The binder covered a patch of an isochorismatase from Chloroflexota where exposed aromatic and aliphatic side chains, on helices and adjoining loops, lie among charged ones. All structures were modelled, and every effect on binding was predicted from those models, not measured.

Target: MKKALLILDPQNDFFGEDNPNLSTFQATVPVINAAIAIFRDQHWPVIFIQHTSTRKPEGSENWKIHQQFNHQSDDICLNKTHYSAFWKTDLETTLKEKQVDSVILCGYMSEYCVLSTLRAALERGFTAVILESSIASLDDVLTQFTLKISPKIRMDQLQ

Starting binder: DEEDERERRNFYEDMLLMLPFLKEKVEEVLEKNGGNLTPKDRKKLKRYKRRIKRAEKQIKELQ

Structure prediction before any mutation:
């Protein structure tokens, strides 16, 4: 079973001082970076997915991948304009070309892009799980909700 | 189109699940210490009630 890591909205927009829950977002970064290292070591795809909106137009500072993530210039990067990373993107085609049948989800926000992408993956026949401690939202109760209703995996189960 | 409608329906269903979950969290705070709320508990209630209002608005807009 070949896996891919989907890193959702890992963008500067969430890492400004105006985020009332910034410390929770910051705490996900080392977890996501550890998962990136595991996936690269296994030669499993690592896919960064950036959201474009009026708040964070493509190319803007808010849109850029946050520098604390271990992003490399040759990583797969996709741009999306909907909550689901599958909607009007090349994500499904990319996963199928790489013979991926299982996706591990991380990133932001728990109840929006993460949950919507989880549902979209399952509807397309992928096995999909959320990596615990790797998702965040503006209020932790929304992350609790998302995890309660979703299949999930602990970091120590990746190794 | 069909994918837009499916995405809207899935989001609507998630909000329908979120609403009772948030209301349960409100009840948990209110039952704590016989209803003697700390300042921290009052902050939680305010956040949860704000999210309840937002979920109710989203449910209505998606119908």

The binder's first helix ran from the target's Trp87 and Arg124, past Arg119, to a hydrophobic stretch at Val141, Leu142 and Phe145. Its second helix reached the target's Asp139 and Tyr112. Each trial mutated the baseline, meaning the best binder so far.

## Trial 1: Position 7

Mutating glutamate 7 to isoleucine, in the first helix, left predicted affinity about unchanged. The glutamate had hydrogen-bonded to the backbone of the target's Ser84, whereas isoleucine found no steady partner. A new salt bridge from the binder's Glu24 to the target's Lys148 may have helped compensate. The baseline stood.

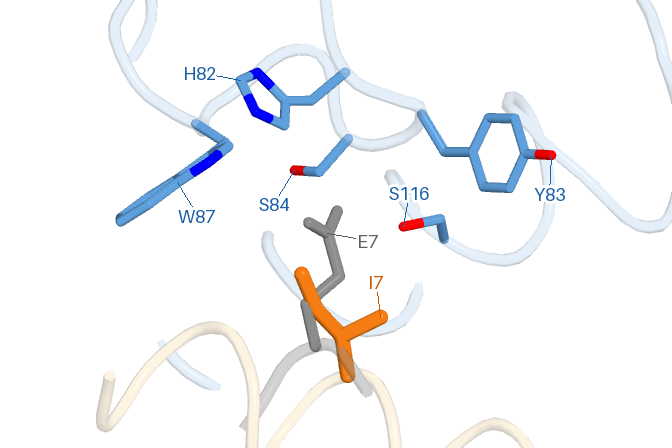
Glutamate 7 (gray) to isoleucine (orange), with target residues including Ser84 and Trp87 in blue. Each close-up shows one of several predicted models, with close polar atoms joined by dashes; a bond that most other predictions lack is treated as absent in the text.

## Trial 2: Positions 21, 24, 48 and 54

The variant with phenylalanine 21 to leucine, glutamate 24 to tryptophan, tyrosine 48 to isoleucine and arginine 54 to isoleucine was predicted to bind far less strongly, and was dropped. It had no reliable pose. The mutations removed rings lying against the target's Phe145 and Val141 and a hydrogen bond to its Tyr112, but their effects could not be separated.

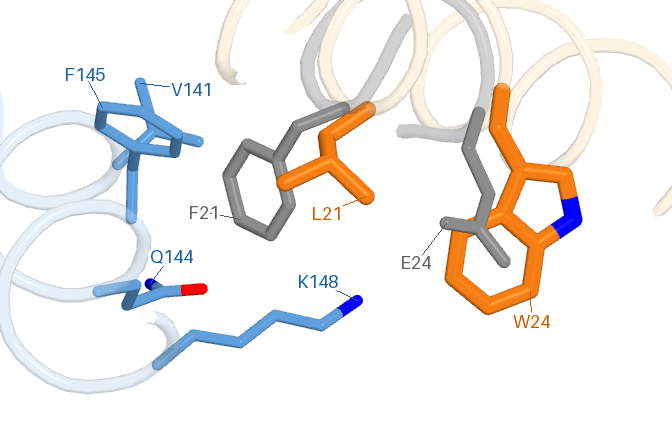
Phenylalanine 21 to leucine and glutamate 24 to tryptophan, overlaid on the earlier pose, near target Phe145 and Lys148.

## Trial 3: Position 45

Changing leucine 45 to valine strengthened predicted binding, giving a new baseline. Neither side chain at this second-helix position steadily touched the target, so contacts did not explain the gain.

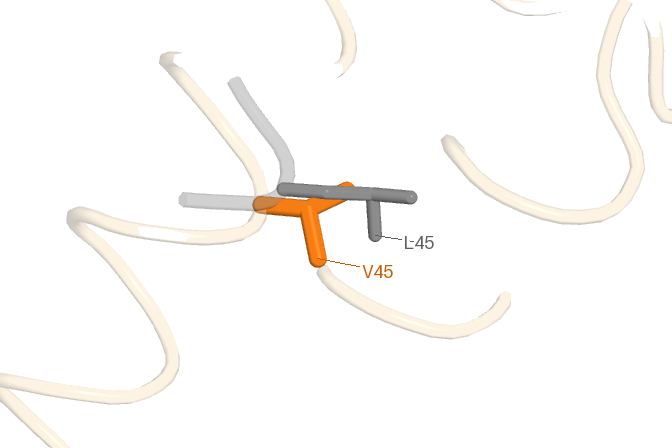
Leucine 45 to valine, with no target residue close enough to draw.

## Trial 4: Position 51

With arginine 51 to tyrosine, the binder appeared in the model to grip more tightly, and the mutation was kept. The second-helix arginine had rested on the target's Leu142. Tyrosine lay against Asp139, Val141 and Leu142 and hydrogen-bonded to Asp139, so a ring with a polar tip probably suited this boundary between greasy and charged surface. The binder's Arg54 also gained a salt bridge to the target's Glu111.

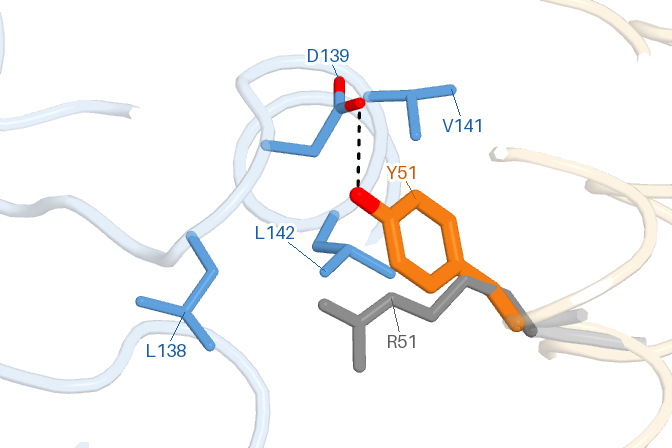
Arginine 51 to tyrosine, beside target Asp139, Val141 and Leu142.

## Trial 5: Positions 3, 17, 18 and 47

Together, glutamate 3 to proline, leucine 17 to valine, methionine 18 to phenylalanine and arginine 47 to lysine were predicted to hurt binding badly. The binder's Val17 and Phe18 still reached the target's Phe145, and Lys47 still paired with its Asp139. However, binder positions 3 and 4 stopped packing against the target's Trp87, and Phe11 left its Tyr83, suggesting that the start of the helix had loosened. The baseline stayed.

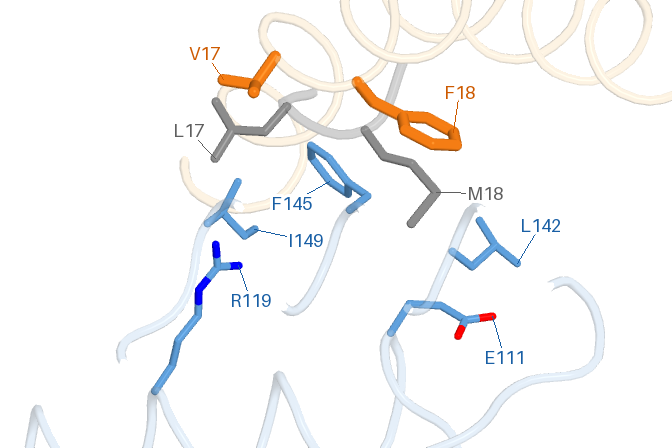
Methionine 18 to phenylalanine and leucine 17 to valine, near target Leu142 and Phe145.

## Trial 6: Positions 17, 18, 21 and 22

Combining leucine 17 to serine, methionine 18 to leucine, phenylalanine 21 to isoleucine and leucine 22 to phenylalanine brought a large loss in predicted affinity. No trustworthy pose emerged, and the set was discarded. These residues had covered the target's Phe145 and Val141, and reshaping them all at once plausibly spoiled the hydrophobic fit.

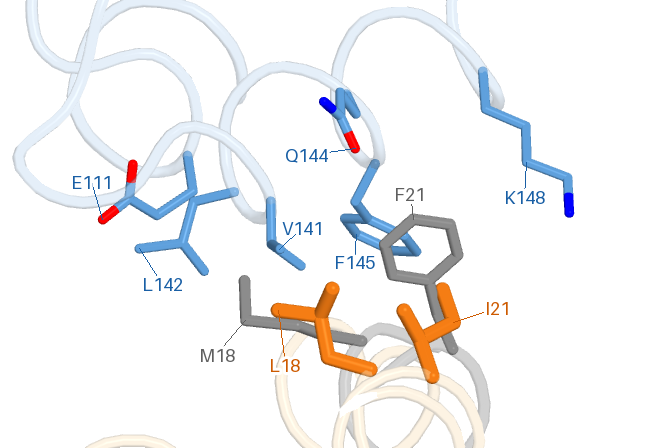
Phenylalanine 21 to isoleucine and methionine 18 to leucine, near target Val141, Leu142 and Phe145.

## Trial 7: Position 18

The variant with only methionine 18 to leucine was expected to bind about as strongly as the baseline, which stayed. Leucine kept the contact with the target's Phe145 and exchanged Glu111 for Leu142. Either aliphatic side chain seemed to fit, so this mutation alone was unlikely to explain the previous result.

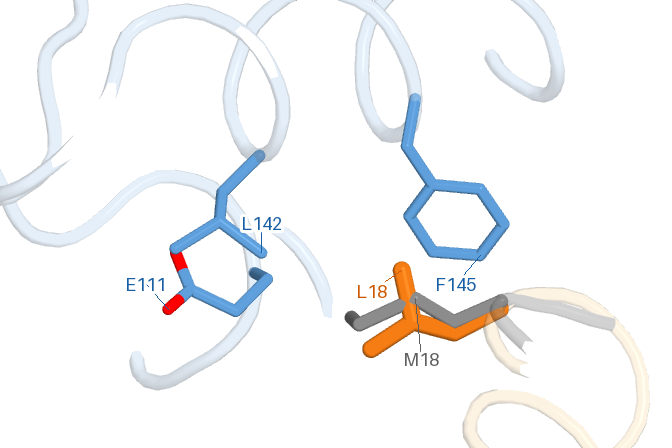
Methionine 18 to leucine, among target Glu111, Leu142 and Phe145.

## Trial 8: Position 14

Changing aspartate 14 to serine left predicted binding much as it was, and was not adopted. Midway along the first helix, serine still touched the target's Leu115 and replaced the salt bridge to Arg119 with a hydrogen bond. The binder's neighboring Glu13 took over the charge pairing, perhaps cushioning the change.

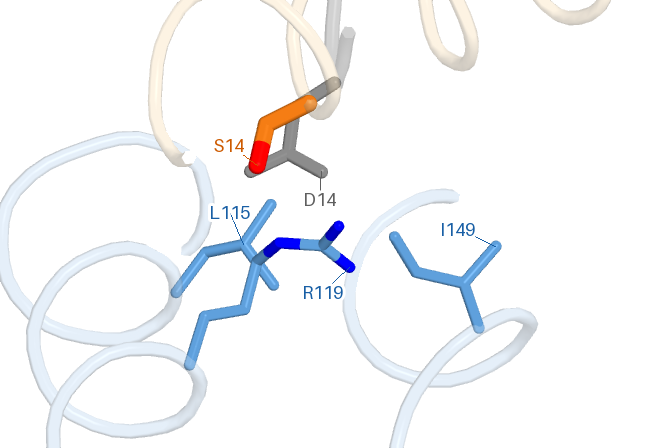
Aspartate 14 to serine, beside target Leu115 and Arg119.

## Trial 9: Position 47

With arginine 47 to lysine, the modelled binder appeared to hold about as tightly. Both side chains formed a salt bridge with the target's Asp139, suggesting that either positive group would serve. Arginine stayed.

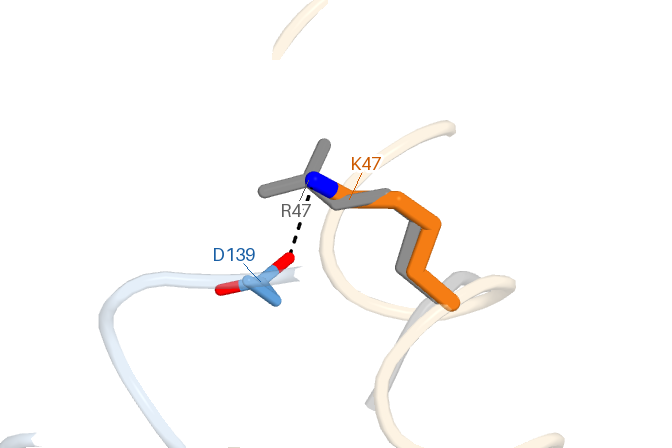
Arginine 47 to lysine, opposite target Asp139.

## Trial 10: Positions 8, 18, 21 and 31

Together, arginine 8 to leucine, methionine 18 to leucine, phenylalanine 21 to tyrosine and glutamate 31 to aspartate were predicted to help binding, and all entered the baseline. The binder's Leu8 lay against the target's Trp87, where arginine had made no steady contact, and nearby Asp4 and Glu7 gained salt bridges to the target's Lys88 and Arg124. Tyr21 kept a ring against the target's Phe145 and Lys148, while Asp31 stayed off the interface. Covering the tryptophan was a plausible benefit, but only Leu18 had been tried alone, with little effect.

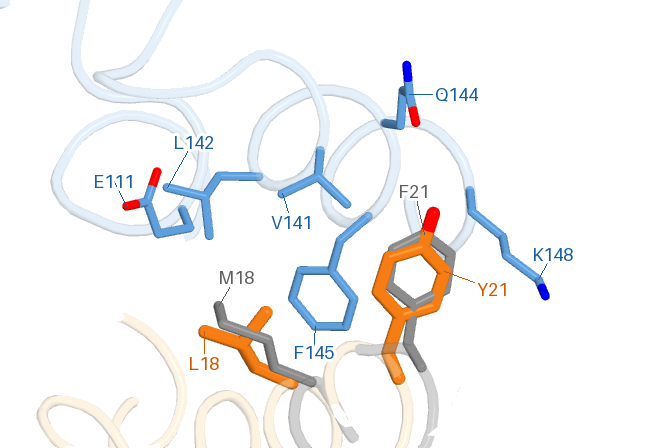
Phenylalanine 21 to tyrosine and methionine 18 to leucine, near target Leu142, Phe145 and Lys148.

## Trial 11: Positions 3, 7, 14 and 54

Introducing glutamate 3 to tyrosine, glutamate 7 to methionine, aspartate 14 to leucine and arginine 54 to isoleucine caused a steep fall in predicted affinity. The former salt bridges to the target's Arg124 and Arg119 and hydrogen bond to its Tyr112 were gone. The binder took a different pose, with Leu14 on the target's Phe145 and Ile149, suggesting that the polar groups had collectively held it in register. The baseline stood.

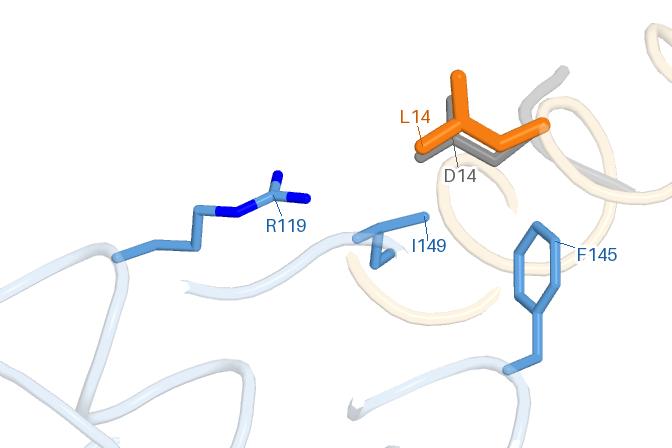
Aspartate 14 to leucine, with the old binder overlaid on the new pose, near target Arg119, Phe145 and Ile149.

## Trial 12: Position 17

The leucine 17 to tyrosine variant was predicted to bind less strongly, so leucine stayed. Both touched the target's Phe145, but the binder's Asp14 stopped packing against the target's Arg119, which gained bonds to the binder's Asn10 and Glu13. The larger ring may have disturbed its surroundings, though the contacts gave no clear cause.

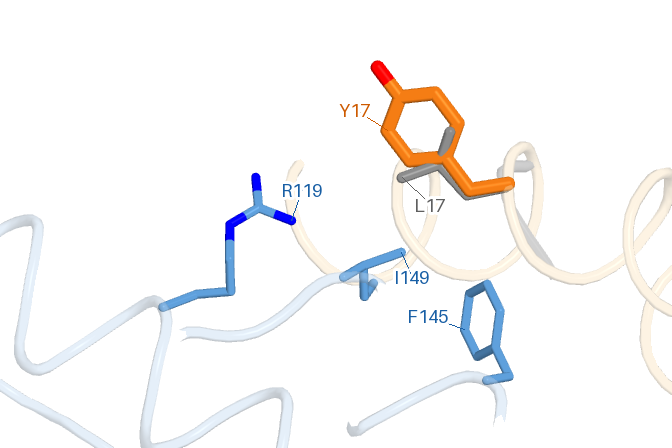
Leucine 17 to tyrosine, near target Arg119, Phe145 and Ile149.

## Trial 13: Positions 18, 21, 22 and 47

Changing leucine 18 to valine, tyrosine 21 to methionine, leucine 22 to tyrosine and arginine 47 to leucine greatly weakened predicted binding, and the set was dropped. The pose shifted, with the binder's Tyr22 reaching the target's Glu111 and Tyr112. These new contacts apparently could not offset the loss of Arg47's salt bridge to the target's Asp139 and the lost contacts with its Trp87.

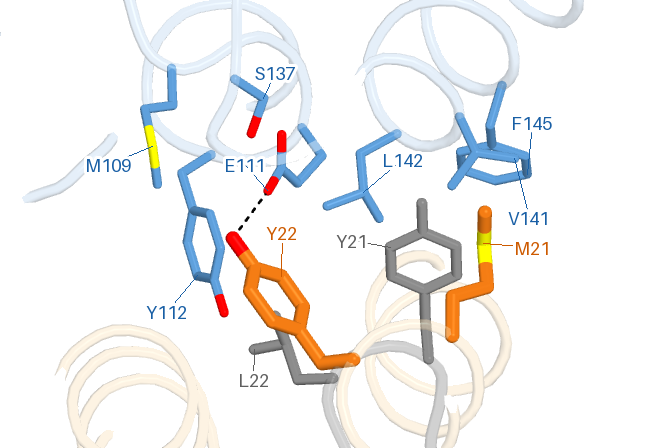
Leucine 22 to tyrosine and tyrosine 21 to methionine, with the old binder overlaid on the new pose, near target Glu111, Tyr112 and Phe145.

## Trial 14: Positions 3, 4, 6 and 21

With glutamate 3 to glutamine, aspartate 4 to leucine, arginine 6 to leucine and tyrosine 21 to alanine, the binder appeared far weaker in the prediction. It could not be placed dependably, and the baseline stayed. The mutations removed charges facing the target's Arg124, Lys88 and Glu123 and the ring on its Phe145, probably undermining two anchors at once.

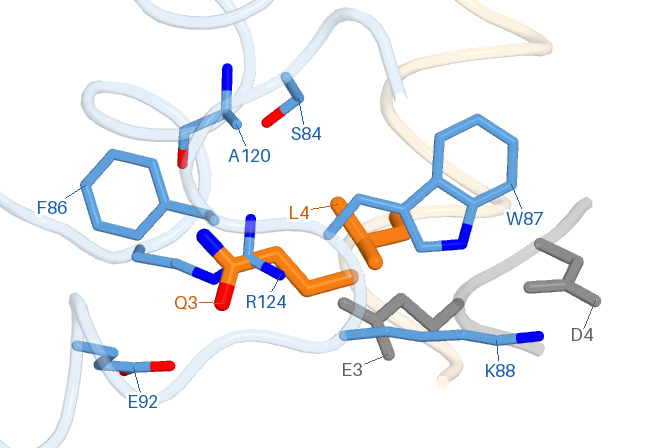
Glutamate 3 to glutamine and aspartate 4 to leucine, overlaid on the earlier pose, near target Trp87, Lys88 and Arg124.

## Trial 15: Positions 3, 8, 11 and 22

Together, glutamate 3 to aspartate, leucine 8 to valine, phenylalanine 11 to tyrosine and leucine 22 to arginine were predicted to hurt binding severely. No credible pose was found, and none of the mutations was kept. Putting a charge where leucine had met the target's Val141 was one suspect, but shorter side chains near its Trp87, or a hydroxyl near its Tyr83 and Tyr112, could also have mattered.

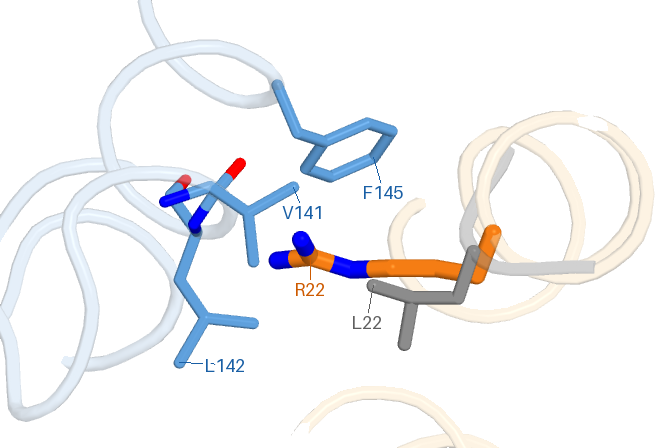
Leucine 22 to arginine, overlaid on the earlier pose, near target Val141, Leu142 and Phe145.

## Trial 16: Positions 4, 7, 18 and 21

Combining aspartate 4 to methionine, glutamate 7 to glutamine, leucine 18 to threonine and tyrosine 21 to valine produced a large loss in predicted affinity. The neutral replacements gave up salt bridges to the target's Lys88 and Arg124. In the shifted pose, the binder's Val21 touched the target's Val141 instead of Phe145, and Leu8 left its Trp87. The damage was probably shared, and the baseline stood.

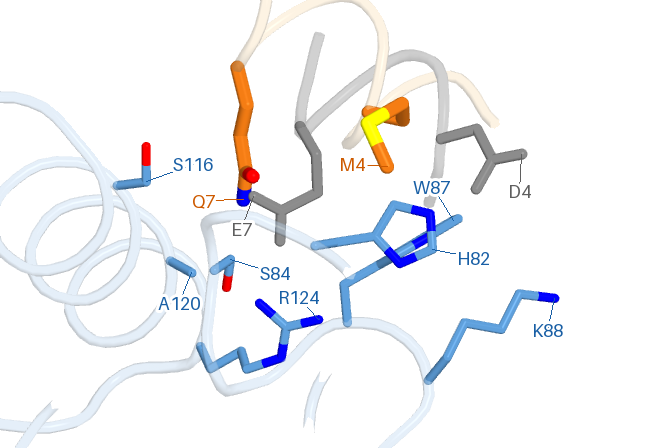
Glutamate 7 to glutamine and aspartate 4 to methionine, near target Trp87, Lys88 and Arg124.

## Trial 17: Position 48

The tyrosine 48 to proline variant was expected to bind far less strongly, and was set aside. It yielded no convincing pose. Proline removed a ring from the target's Val141 and, lacking a backbone amide hydrogen, may also have disrupted the binder's second helix.

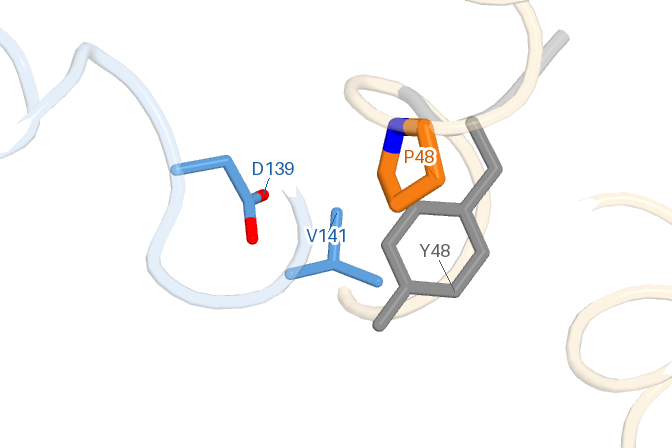
Tyrosine 48 to proline, overlaid on the earlier pose, near target Asp139 and Val141.

## What the predictions favor

The best design came from trial 10 and was predicted to bind far better than the start, with a confidently modelled interface. It carried Leu8, Leu18, Tyr21, Asp31, Val45 and Tyr51.

Final binder: DEEDERELRNFYEDMLLLLPYLKEKVEEVLDKNGGNLTPKDRKKVKRYKRYIKRAEKQIKELQ

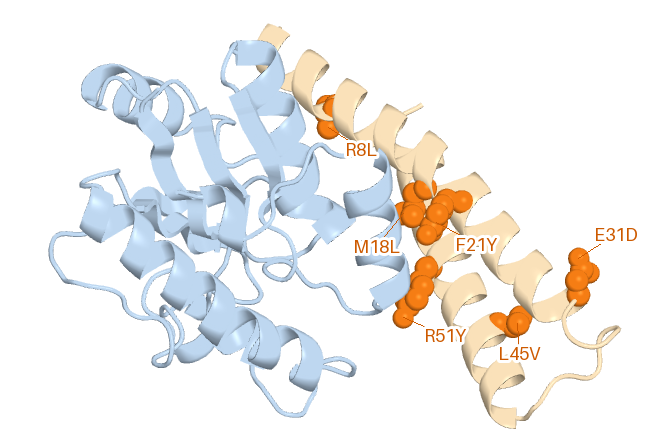
The final complex, with the target pale blue, the binder pale orange and side chains differing from the start as orange spheres.

The predictions favored hydrophobic cover for the target's Val141, Leu142 and Phe145: leucine at binder positions 17 and 22, leucine or methionine at 18, and rings at 21 and 48. The best-isolated interface gain was tyrosine at 51, spanning that patch and the target's Asp139, which also accepted arginine or lysine from position 47.

Elsewhere, the favored binder placed Leu8 on the target's Trp87, acids at 3, 4 and 7 by its Lys88 and Arg124, and Phe11 against its Tyr83 and Tyr112. Aspartate or serine at 14 suited the target's Arg119, while the binder's Arg6 and Asn10 met Glu123. Many of these preferences rested only on contacts and grouped mutations. The predictions argued against tyrosine at 17, proline at 48, and combinations that stripped several polar anchors or gave up the ring at 21.